# Design Review: A Nanobody Against a Response Regulator from *Bradyrhizobium liaoningense*

The target is a response regulator transcription factor from *Bradyrhizobium liaoningense*, one of a family of bacterial proteins that switch genes in response to signals. The sequence used may be only one domain of it.

Target sequence: MAAGRVAICPEISEAIARSRLQDDASVIDTLSPREFEILRMLLDGRSAEEIAAAFNLSPKTVSNYHYAIKSKLGVSSDVELVLFGLRSSLIALVEERKH

The binder is a nanobody of 119 residues, numbered here straight along the chain rather than by an antibody scheme.

Starting design: QVQLQESGGGLVQAGGSLRLSCAASGITVSGNTLAWYRQTPGKQRERIAIITDNGKISYVDSVKGRFTISRDDAKNTMYLQMNSLIPEDTAVYYCNLLRVTTDDHRNFWGRGTQVTVSS

This is the structural model for those sequences.
């Protein structure tokens, strides 16, 4: 997000429209505490290896958590997952101003 | 062989109720994440209700207060109680089971059951 532009392509606009179909707080509650911790690391841009090391897991197990998290949140791609994070205020969009 | 079989669909007048069932064989519903989806022609399949492996439940806004997801582990069956039906609820309804282990993840789908709500 430090790239200095606020641009929303059609794929992102469509994903934002779809993501308004479900109550974010309610769907976040479907995650276990471990899944929520992993979600936050995914949104921070941590690699599967970093997450695996943090929880003493294999990268394959992290991949399965990643899949489960997306499924429980009702998103089907990493783009949608990031948009979910933005909409639910788990991450913040940094807007570049004045230049 | 894992199979999910929906039943309970059909034609119902607006304001009516239906109870959908999803019977599982070859896999247990206990300890797995279960969901109901629906799809109308020309639109993407929409997840409308979920009950997770840890028992948490979530609904989309359009069905909150009218639909109730539940499961009966003794009968190895998931349910969707659908009350106060409106014509916009007309769709094919699918059950879904997600199993995630340390080694694998699998989605299982039923074949769908038609629900038609007439005015």
């Amino acid at each position: 997000m430090a790239a200095g532009r606020v641009a929303i392509c059609p794929e992102i606009s469509e994903a934002i429209a779809r993501s308004r179909l479900q109550d974010d707080a309610s769907v976040i509650d479907t995650l276990s505490p471990r899944e929520f911790e992993i979600l936050r690391m995914l949104l921070d841009g941590r690699s599967a290896e970093e997450i695996a090391a943090a929880f003493n897991l294999s990268p394959k197990t992290v991949s399965n958590y990643h899949y489960a998290i997306k499924s429980k949140l009702g998103v089907s791609s990493d783009v949608e997952l990031v948009l979910f994070g933005l909409r639910s205020s788990l991450i913040a969009l940094v807007e570049e101003r004045k230049h | 062989q894992v199979q999910l079989q929906e039943s309970g669909g059909g034609l119902v007048q607006a304001g009516g109720s239906l109870r959908l069932s999803c019977a599982a064989s070859g896999i247990t519903v206990s300890g797995n994440t279960l969901a109901w989806y629906r799809q109308t022609p020309g639109k993407q399949r929409e997840r409308i209700a979920i009950i997770t492996d840890n028992g948490k439940i979530s609904y989309v806004d359009s069905v909150k207060g009218r639909f109730t997801i539940s499961r009966d582990d003794a009968k190895n069956t998931m349910y969707l109680q659908m009350n106060s039906l409106i014509p916009e609820d007309t769709a094919v309804y699918y059950c879904n089971l997600l199993r995630v282990t340390t080694d694998d993840h699998r989605n299982f789908w039923g074949r769908g059951t038609q629900v038609t709500v007439s005015s």

Every structure and every outcome below is computed; "better" and "worse" describe predicted interface quality, and no experiment stands behind them.

In its modelled pose, the starting design sat on a mostly helical face of the target through CDR2, CDR3 and a few framework residues. In CDR2, D53 formed a salt bridge with target K72, T52 packed against T30 and K72, K56 lay on D29 and T30, and S58 hydrogen-bonded to S26. In CDR3, V100 packed on N64 and A68, L98 on Y67, and H105 and N107 hydrogen-bonded to N64 and Y67 respectively. The backbones of T101 and T102 also bonded to the target's helix. From the framework, R47 reached the backbone of S71 and K72, and K64 paired with D23.

## 1. S58H

With S58H in CDR2, the complex with the target was predicted to form more readily. S58 had hydrogen-bonded to target S26 and packed against it. H58 gave up that hydrogen bond but packed on both S26 and V27. The likely reason is size: the larger ring covers more of the target's surface than serine could. H58 joined the working design.

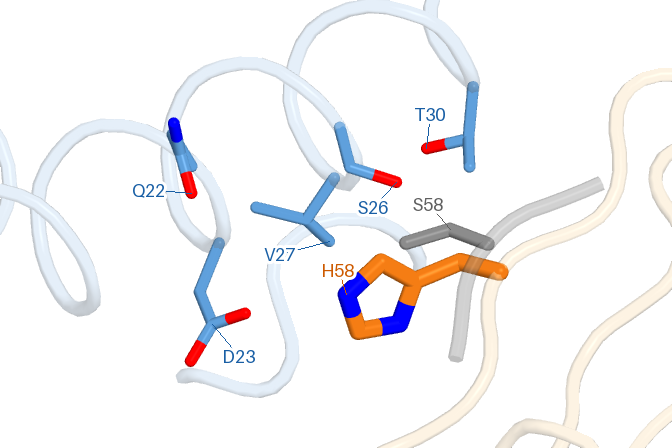
Close-up of S58H, with the old side chain in gray, the new one in orange and target residues Q22, D23, S26, V27 and T30 in blue. Each close-up shows one of several predicted models, with close polar atoms joined by dashes; only those that persist from model to model count as bonds in the text.

## 2. V100S

Making V100S in CDR3 lowered predicted binding to the target. V100 had packed on target N64 and A68, while S100 held no steady contact. The binder's L98 and H105 both picked up packing on A68, and D61 no longer sat near the like-charged D23, yet the prediction still fell. Serine is smaller and more polar than valine, which probably suits this packing spot poorly. The working design kept V100.

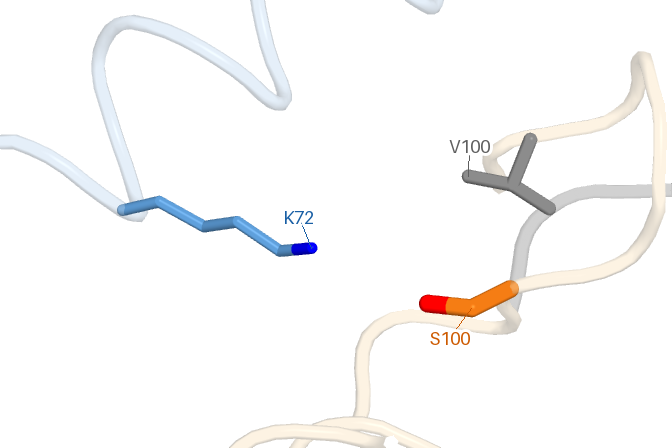
Close-up of V100S, with the old binder laid onto the new pose and target residue K72 shown.

## 3. T101S

Grafting T101S onto the working design loosened its predicted grip on the target. This CDR3 residue used its backbone to hydrogen-bond to target N64, and S101 kept that bond. Elsewhere, the binder's N107 gained packing on Y67, while K56 lost its packing on T30. These small exchanges do not clearly explain the drop. T101 stayed.

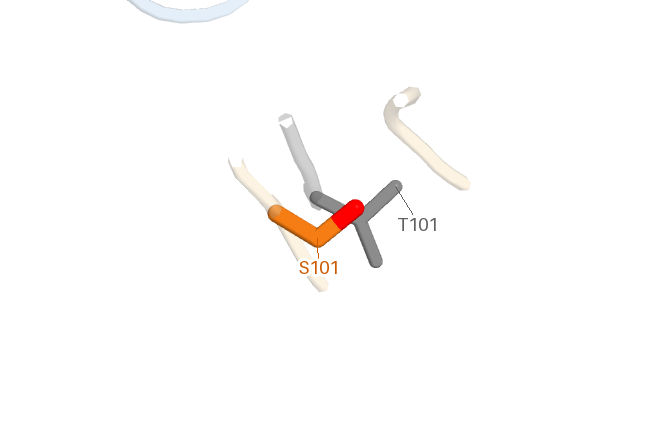
Close-up of T101S, with no target residue near enough to be drawn.

## 4. N107L

The effect of N107L on predicted binding, judged against the working design, was a large reduction. Near the end of CDR3, N107 made only a marginal contact with target Y67 in the working design's current pose. With L107, the model could not place the interface reliably, so its contacts cannot be compared. Leucine cannot hydrogen-bond through its side chain, and that loss of polarity is the likeliest problem. N107 was retained.

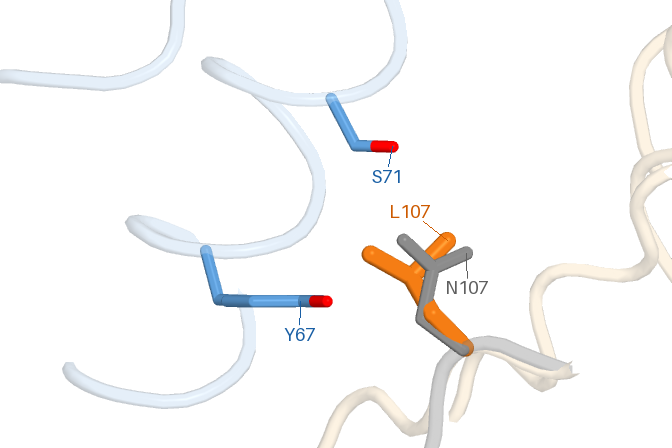
Close-up of N107L, with the variant laid onto the earlier design's pose and target residues Y67 and S71 shown.

## 5. R106E

For binding to the target, R106E was predicted to be beneficial. The residue lies in CDR3 between H105 and N107, but neither R106 nor E106 made a steady contact with the target. The one recorded shift was elsewhere: the binder's D53 came close to target E35, a pairing of like charges that should not help. The contacts therefore leave the gain unexplained, even though the change reversed the side chain's charge. E106 was carried forward.

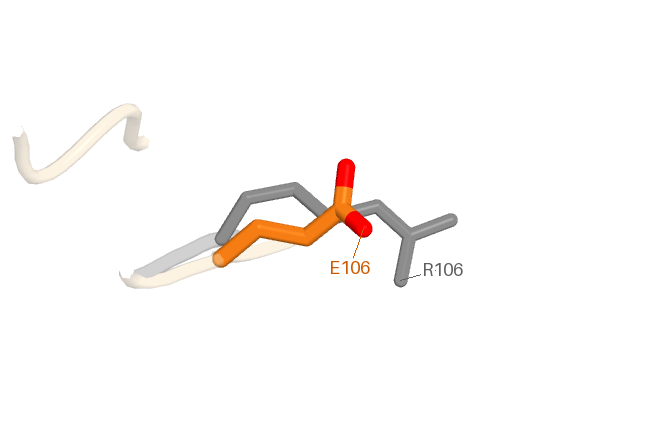
Close-up of R106E, with no target residue near enough to be drawn.

## 6. Y59I

The Y59I variant was expected to bind the target just as the working design did. At the end of CDR2, Y59 only brushed target D23, and I59 did the same. Swapping an aromatic side chain for an aliphatic one probably mattered little because the position contributes so little contact. The working design kept Y59.

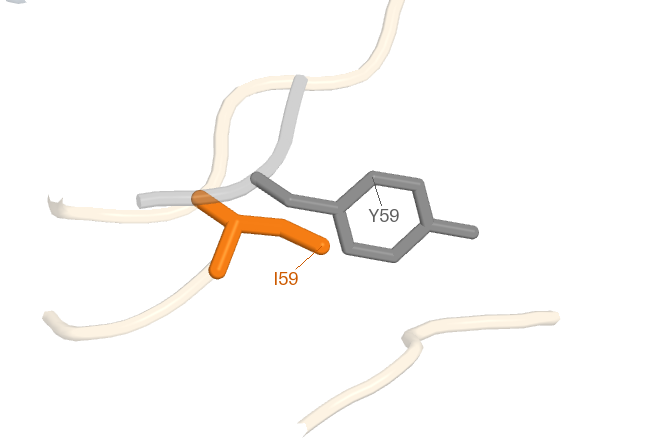
Close-up of Y59I, with no target residue near enough to be drawn.

## 7. T101E

Upon T101E, the complex with the target was predicted to form far less readily. T101 had offered a backbone hydrogen bond to target N64; E101 lost it and merely grazed Y65. The whole pose shifted. V100 lost its packing on N64 and A68, which outweighed any help from new L98 packing on A68, a backbone bond from H105 to N64, and D61 moving away from D23. A larger, charged side chain seems poorly accommodated here. T101 remained.

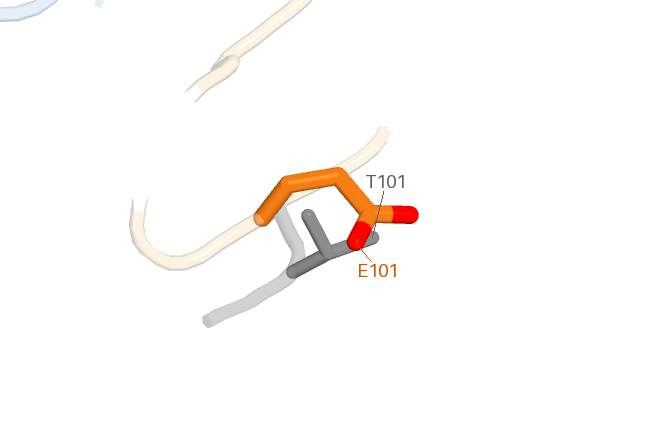
Close-up of T101E, with the old binder laid onto the new pose and no target residue near enough to be drawn.

## 8. T102D

Making T102D in this binder raised its predicted binding to the target. In CDR3, T102 used its backbone to hydrogen-bond to target T61 and N64, and it packed on T61. D102 preserved all of this, so the listed contacts do not account for the gain. One tentative explanation is charge, since the new acid lies near a stretch of the target that includes K60. D102 entered the working design.

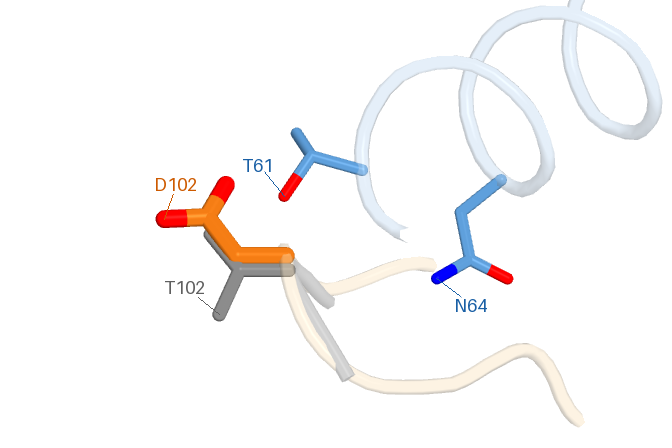
Close-up of T102D, with target residues T61 and N64 shown.

## 9. L98Y

Grafting L98Y onto the working design badly loosened its predicted grip on the target. L98, at the start of CDR3, had packed on target Y67. For Y98 the model gave no dependable placement, so there is no trustworthy new contact to describe. Tyrosine is bulkier than leucine and carries a polar hydroxyl, and either feature may be unwelcome at this spot. L98 was kept.

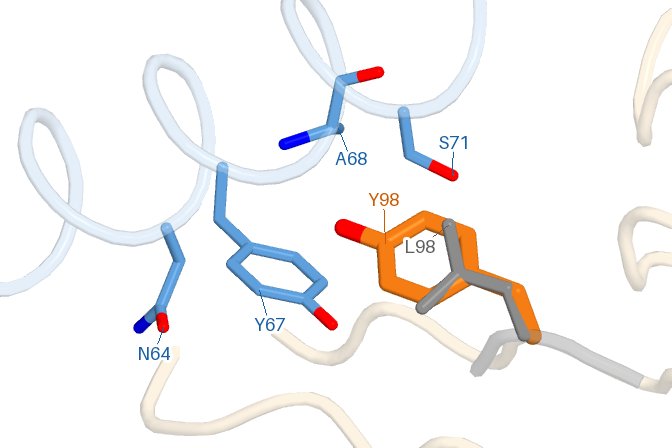
Close-up of L98Y, with the variant laid onto the earlier design's pose and target residues N64, Y67, A68 and S71 shown.

## 10. N107Q

The effect of N107Q on predicted binding, judged against the working design, was neutral. N107 now hydrogen-bonded to target Y67, and Q107 kept that bond while adding some packing on the same residue. Glutamine is longer but has the same amide group, which fits the unchanged result. The working design still carried N107.

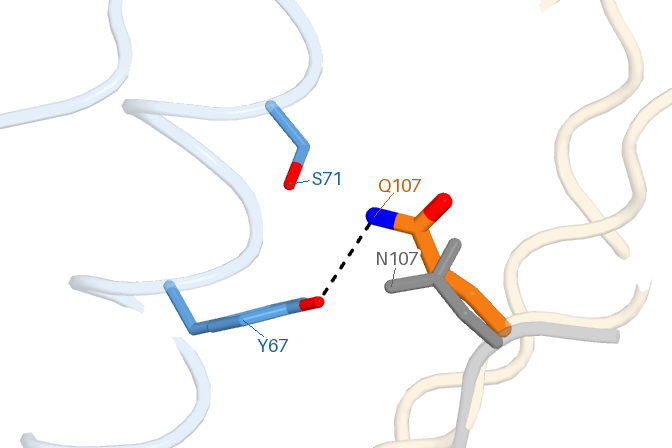
Close-up of N107Q, with target residues Y67 and S71 shown.

## 11. N107D

For binding to the target, N107D was predicted to be neutral. Like N107, D107 hydrogen-bonded to target Y67, and it also packed there. The added negative charge brought no visible benefit or cost, which suggests that polarity matters more than charge at this position. N107 stayed in place.

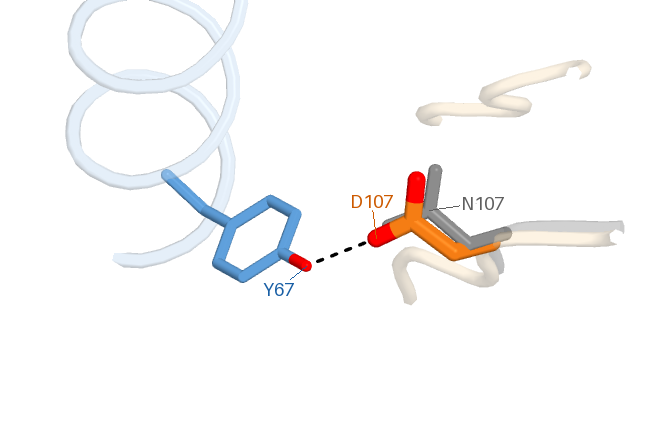
Close-up of N107D, with target residue Y67 shown.

## 12. T52Q

The T52Q variant was expected to bind the target much less avidly than the working design. In CDR2, T52 packed on target T30 and K72. Q52 kept that packing and added a hydrogen bond to T30, while the side chains of N54 and K56 gained bonds to the backbone of T30 and D29. On contacts alone this looks like an improvement, so they do not explain the result. Glutamine's extra length may carry a cost that the contacts do not show. T52 was retained.

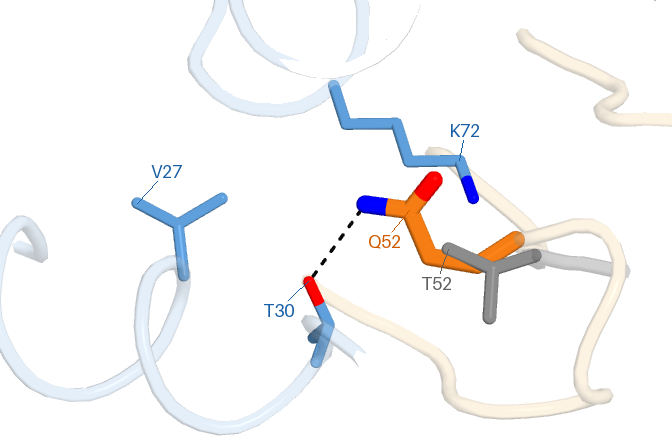
Close-up of T52Q, with target residues V27, T30 and K72 shown.

## 13. L98I + N107Q

Upon L98I + N107Q, the complex with the target was predicted to form more readily. Both changes lie in CDR3. L98 had packed on target Y67, whereas I98 only skimmed Y67 and S71. N107 had hydrogen-bonded to Y67, whereas Q107 made only slight contact with it. In apparent compensation, V100 now packed on Y67. N107Q alone had been neutral on this same background, so the gain points toward L98I or the pairing, but L98I was not tested by itself. Both changes were carried forward.

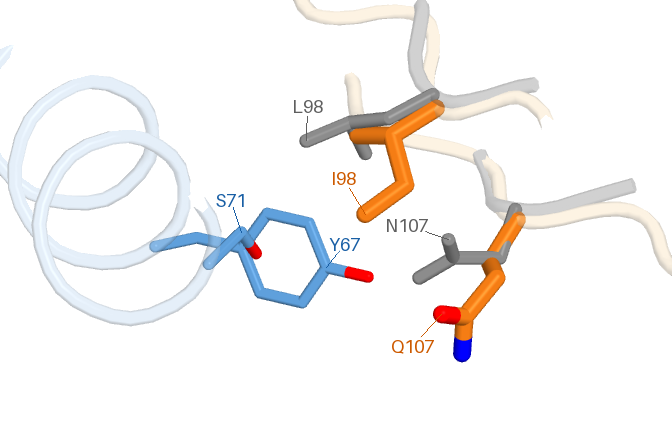
Close-up of L98I + N107Q, with target residues Y67 and S71 shown.

## 14. D103E

Making D103E in this binder left its predicted binding to the target where it was. In CDR3, D103 made a backbone hydrogen bond to target K60. E103 lost that bond and touched K60 and N64 only lightly. Because both side chains are acidic, the retained negative charge near K60 may have offset the loss. D103 stayed in the working design.

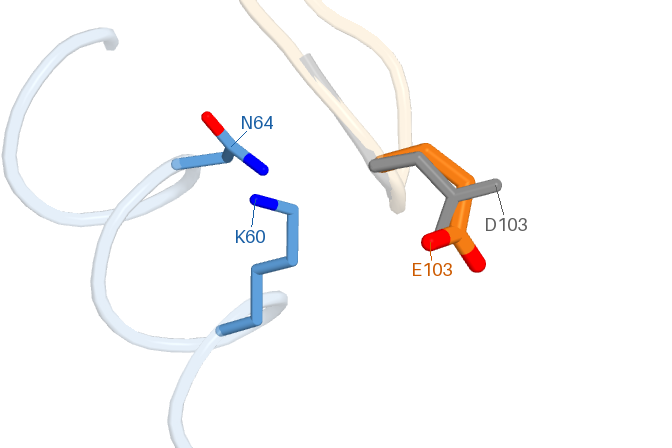
Close-up of D103E, with target residues K60 and N64 shown.

## 15. T52I + D53S

Grafting T52I + D53S onto the working design severely loosened its predicted grip on the target. These CDR2 neighbors had worked together: T52 packed on target T30 and K72, and D53 formed a salt bridge with K72 despite lying near the like-charged E35. The model could not settle on a reliable arrangement for the variant. Serine has no charge with which to replace the salt bridge, a plausible contributor, but the two changes cannot be separated. T52 and D53 both remained.

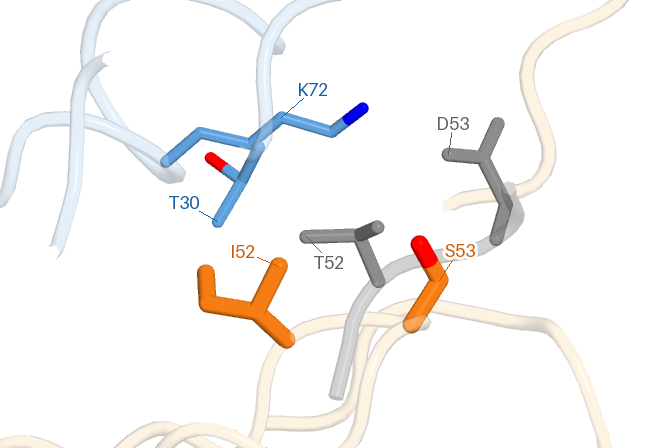
Close-up of T52I + D53S, with target residues T30 and K72 shown.

## 16. D104E

The effect of D104E on predicted binding, judged against the working design, was a large reduction. In CDR3, D104 made slight contact with target N64; E104 made equally slight contact with T61 instead. The charge was unchanged, so the longer side chain is the likelier source of trouble, though such modest contacts do not explain so large a fall. D104 was kept.

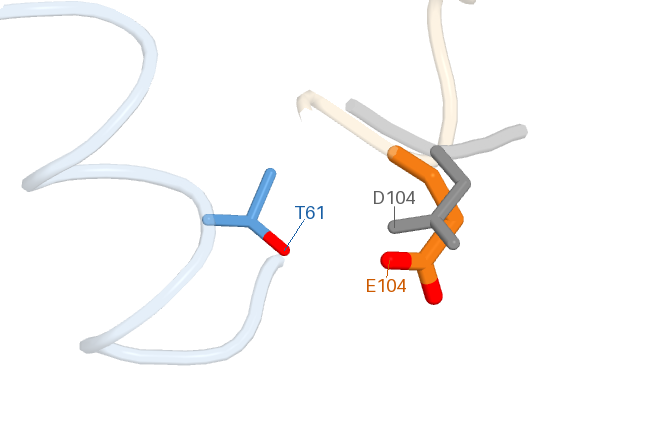
Close-up of D104E, with the old binder laid onto the new pose and target residue T61 shown.

## 17. T101R

For binding to the target, T101R was predicted to be strongly detrimental. T101 now made only light contact with target N64, while R101 formed a backbone hydrogen bond to Y65 in a shifted pose. The binder's Y37 gained hydrogen bonds to Y67 and S71 and packed on Y67. Against that, R47 lost its bond to the backbone of K72 and V100 its packing on N64. D61 also moved away from D23. As with glutamate, a large charged side chain probably fits badly here. T101 stayed.

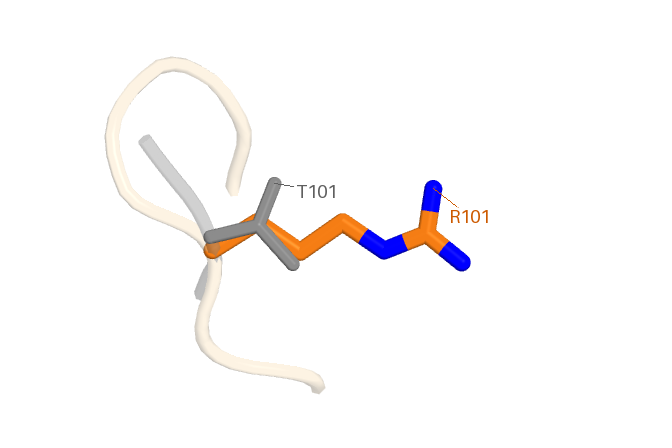
Close-up of T101R, with the old binder laid onto the new pose and no target residue near enough to be drawn.

## 18. K56R

The K56R variant was expected to bind the target just as the working design did. K56, in CDR2, packed on target T30. R56 kept that packing and added a side-chain hydrogen bond to the backbone of D29. Both residues are long and positively charged, which may be why the prediction barely moved. The working design kept K56.

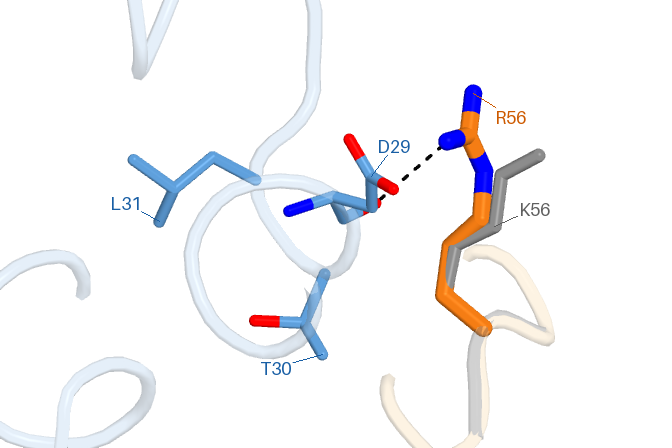
Close-up of K56R, with target residues D29, T30 and L31 shown.

## The final design

The best design overall was the one carrying S58H, R106E, T102D, L98I and N107Q. It was predicted to bind far better than the starting design, with a confidently modelled interface.

Final design: QVQLQESGGGLVQAGGSLRLSCAASGITVSGNTLAWYRQTPGKQRERIAIITDNGKIHYVDSVKGRFTISRDDAKNTMYLQMNSLIPEDTAVYYCNLIRVTDDDHEQFWGRGTQVTVSS

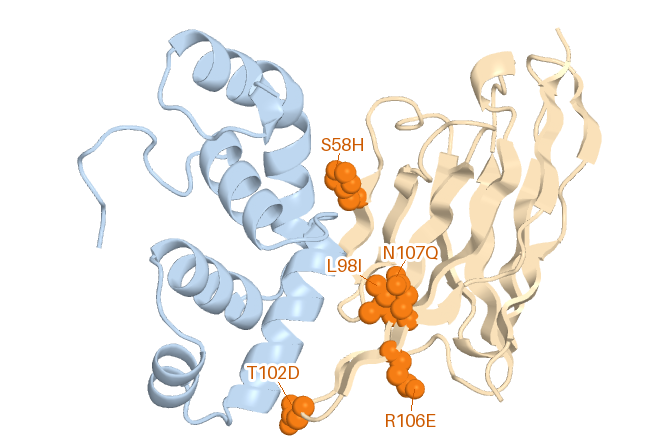
The whole final complex, with the target in pale blue, the binder in pale orange and the side chains that differ from the start as orange spheres.

## What this target wants from a binder

The predictions favor a two-part grip. CDR2 covers the target around S26, V27, T30 and K72, while CDR3 lies along K60, T61, N64, Y67 and A68. R47 supports both from the framework by bonding to the backbone of S71 and K72, though it was never varied.

In CDR2, histidine is favored over serine at 58. Position 52 is best left as threonine: glutamine was costly, and isoleucine failed alongside D53S. Keeping D53 opposite K72 is sensible, although its own importance was not isolated. Position 56 accepts either lysine or arginine, and 59 tolerates tyrosine or isoleucine.

In CDR3, position 100 favors apolar valine over serine. Position 101 favors threonine; serine was worse, and glutamate and arginine much worse. Aspartate is preferred to threonine at 102, either acid serves at 103, and 104 should remain aspartate. Position 107 needs a polar side chain, with asparagine, glutamine and aspartate equivalent when tested singly and leucine strongly disfavored. At 98, tyrosine should be avoided; isoleucine looks promising, but it was tested only with N107Q. Glutamate is favored over arginine at 106, for reasons the contacts do not reveal.

The broader caution is that added contacts did not guarantee a better prediction, as T52Q showed. The predictions favor preserving the CDR2 anchor and the compact, uncharged residues at 100 and 101, and making only modest changes around them.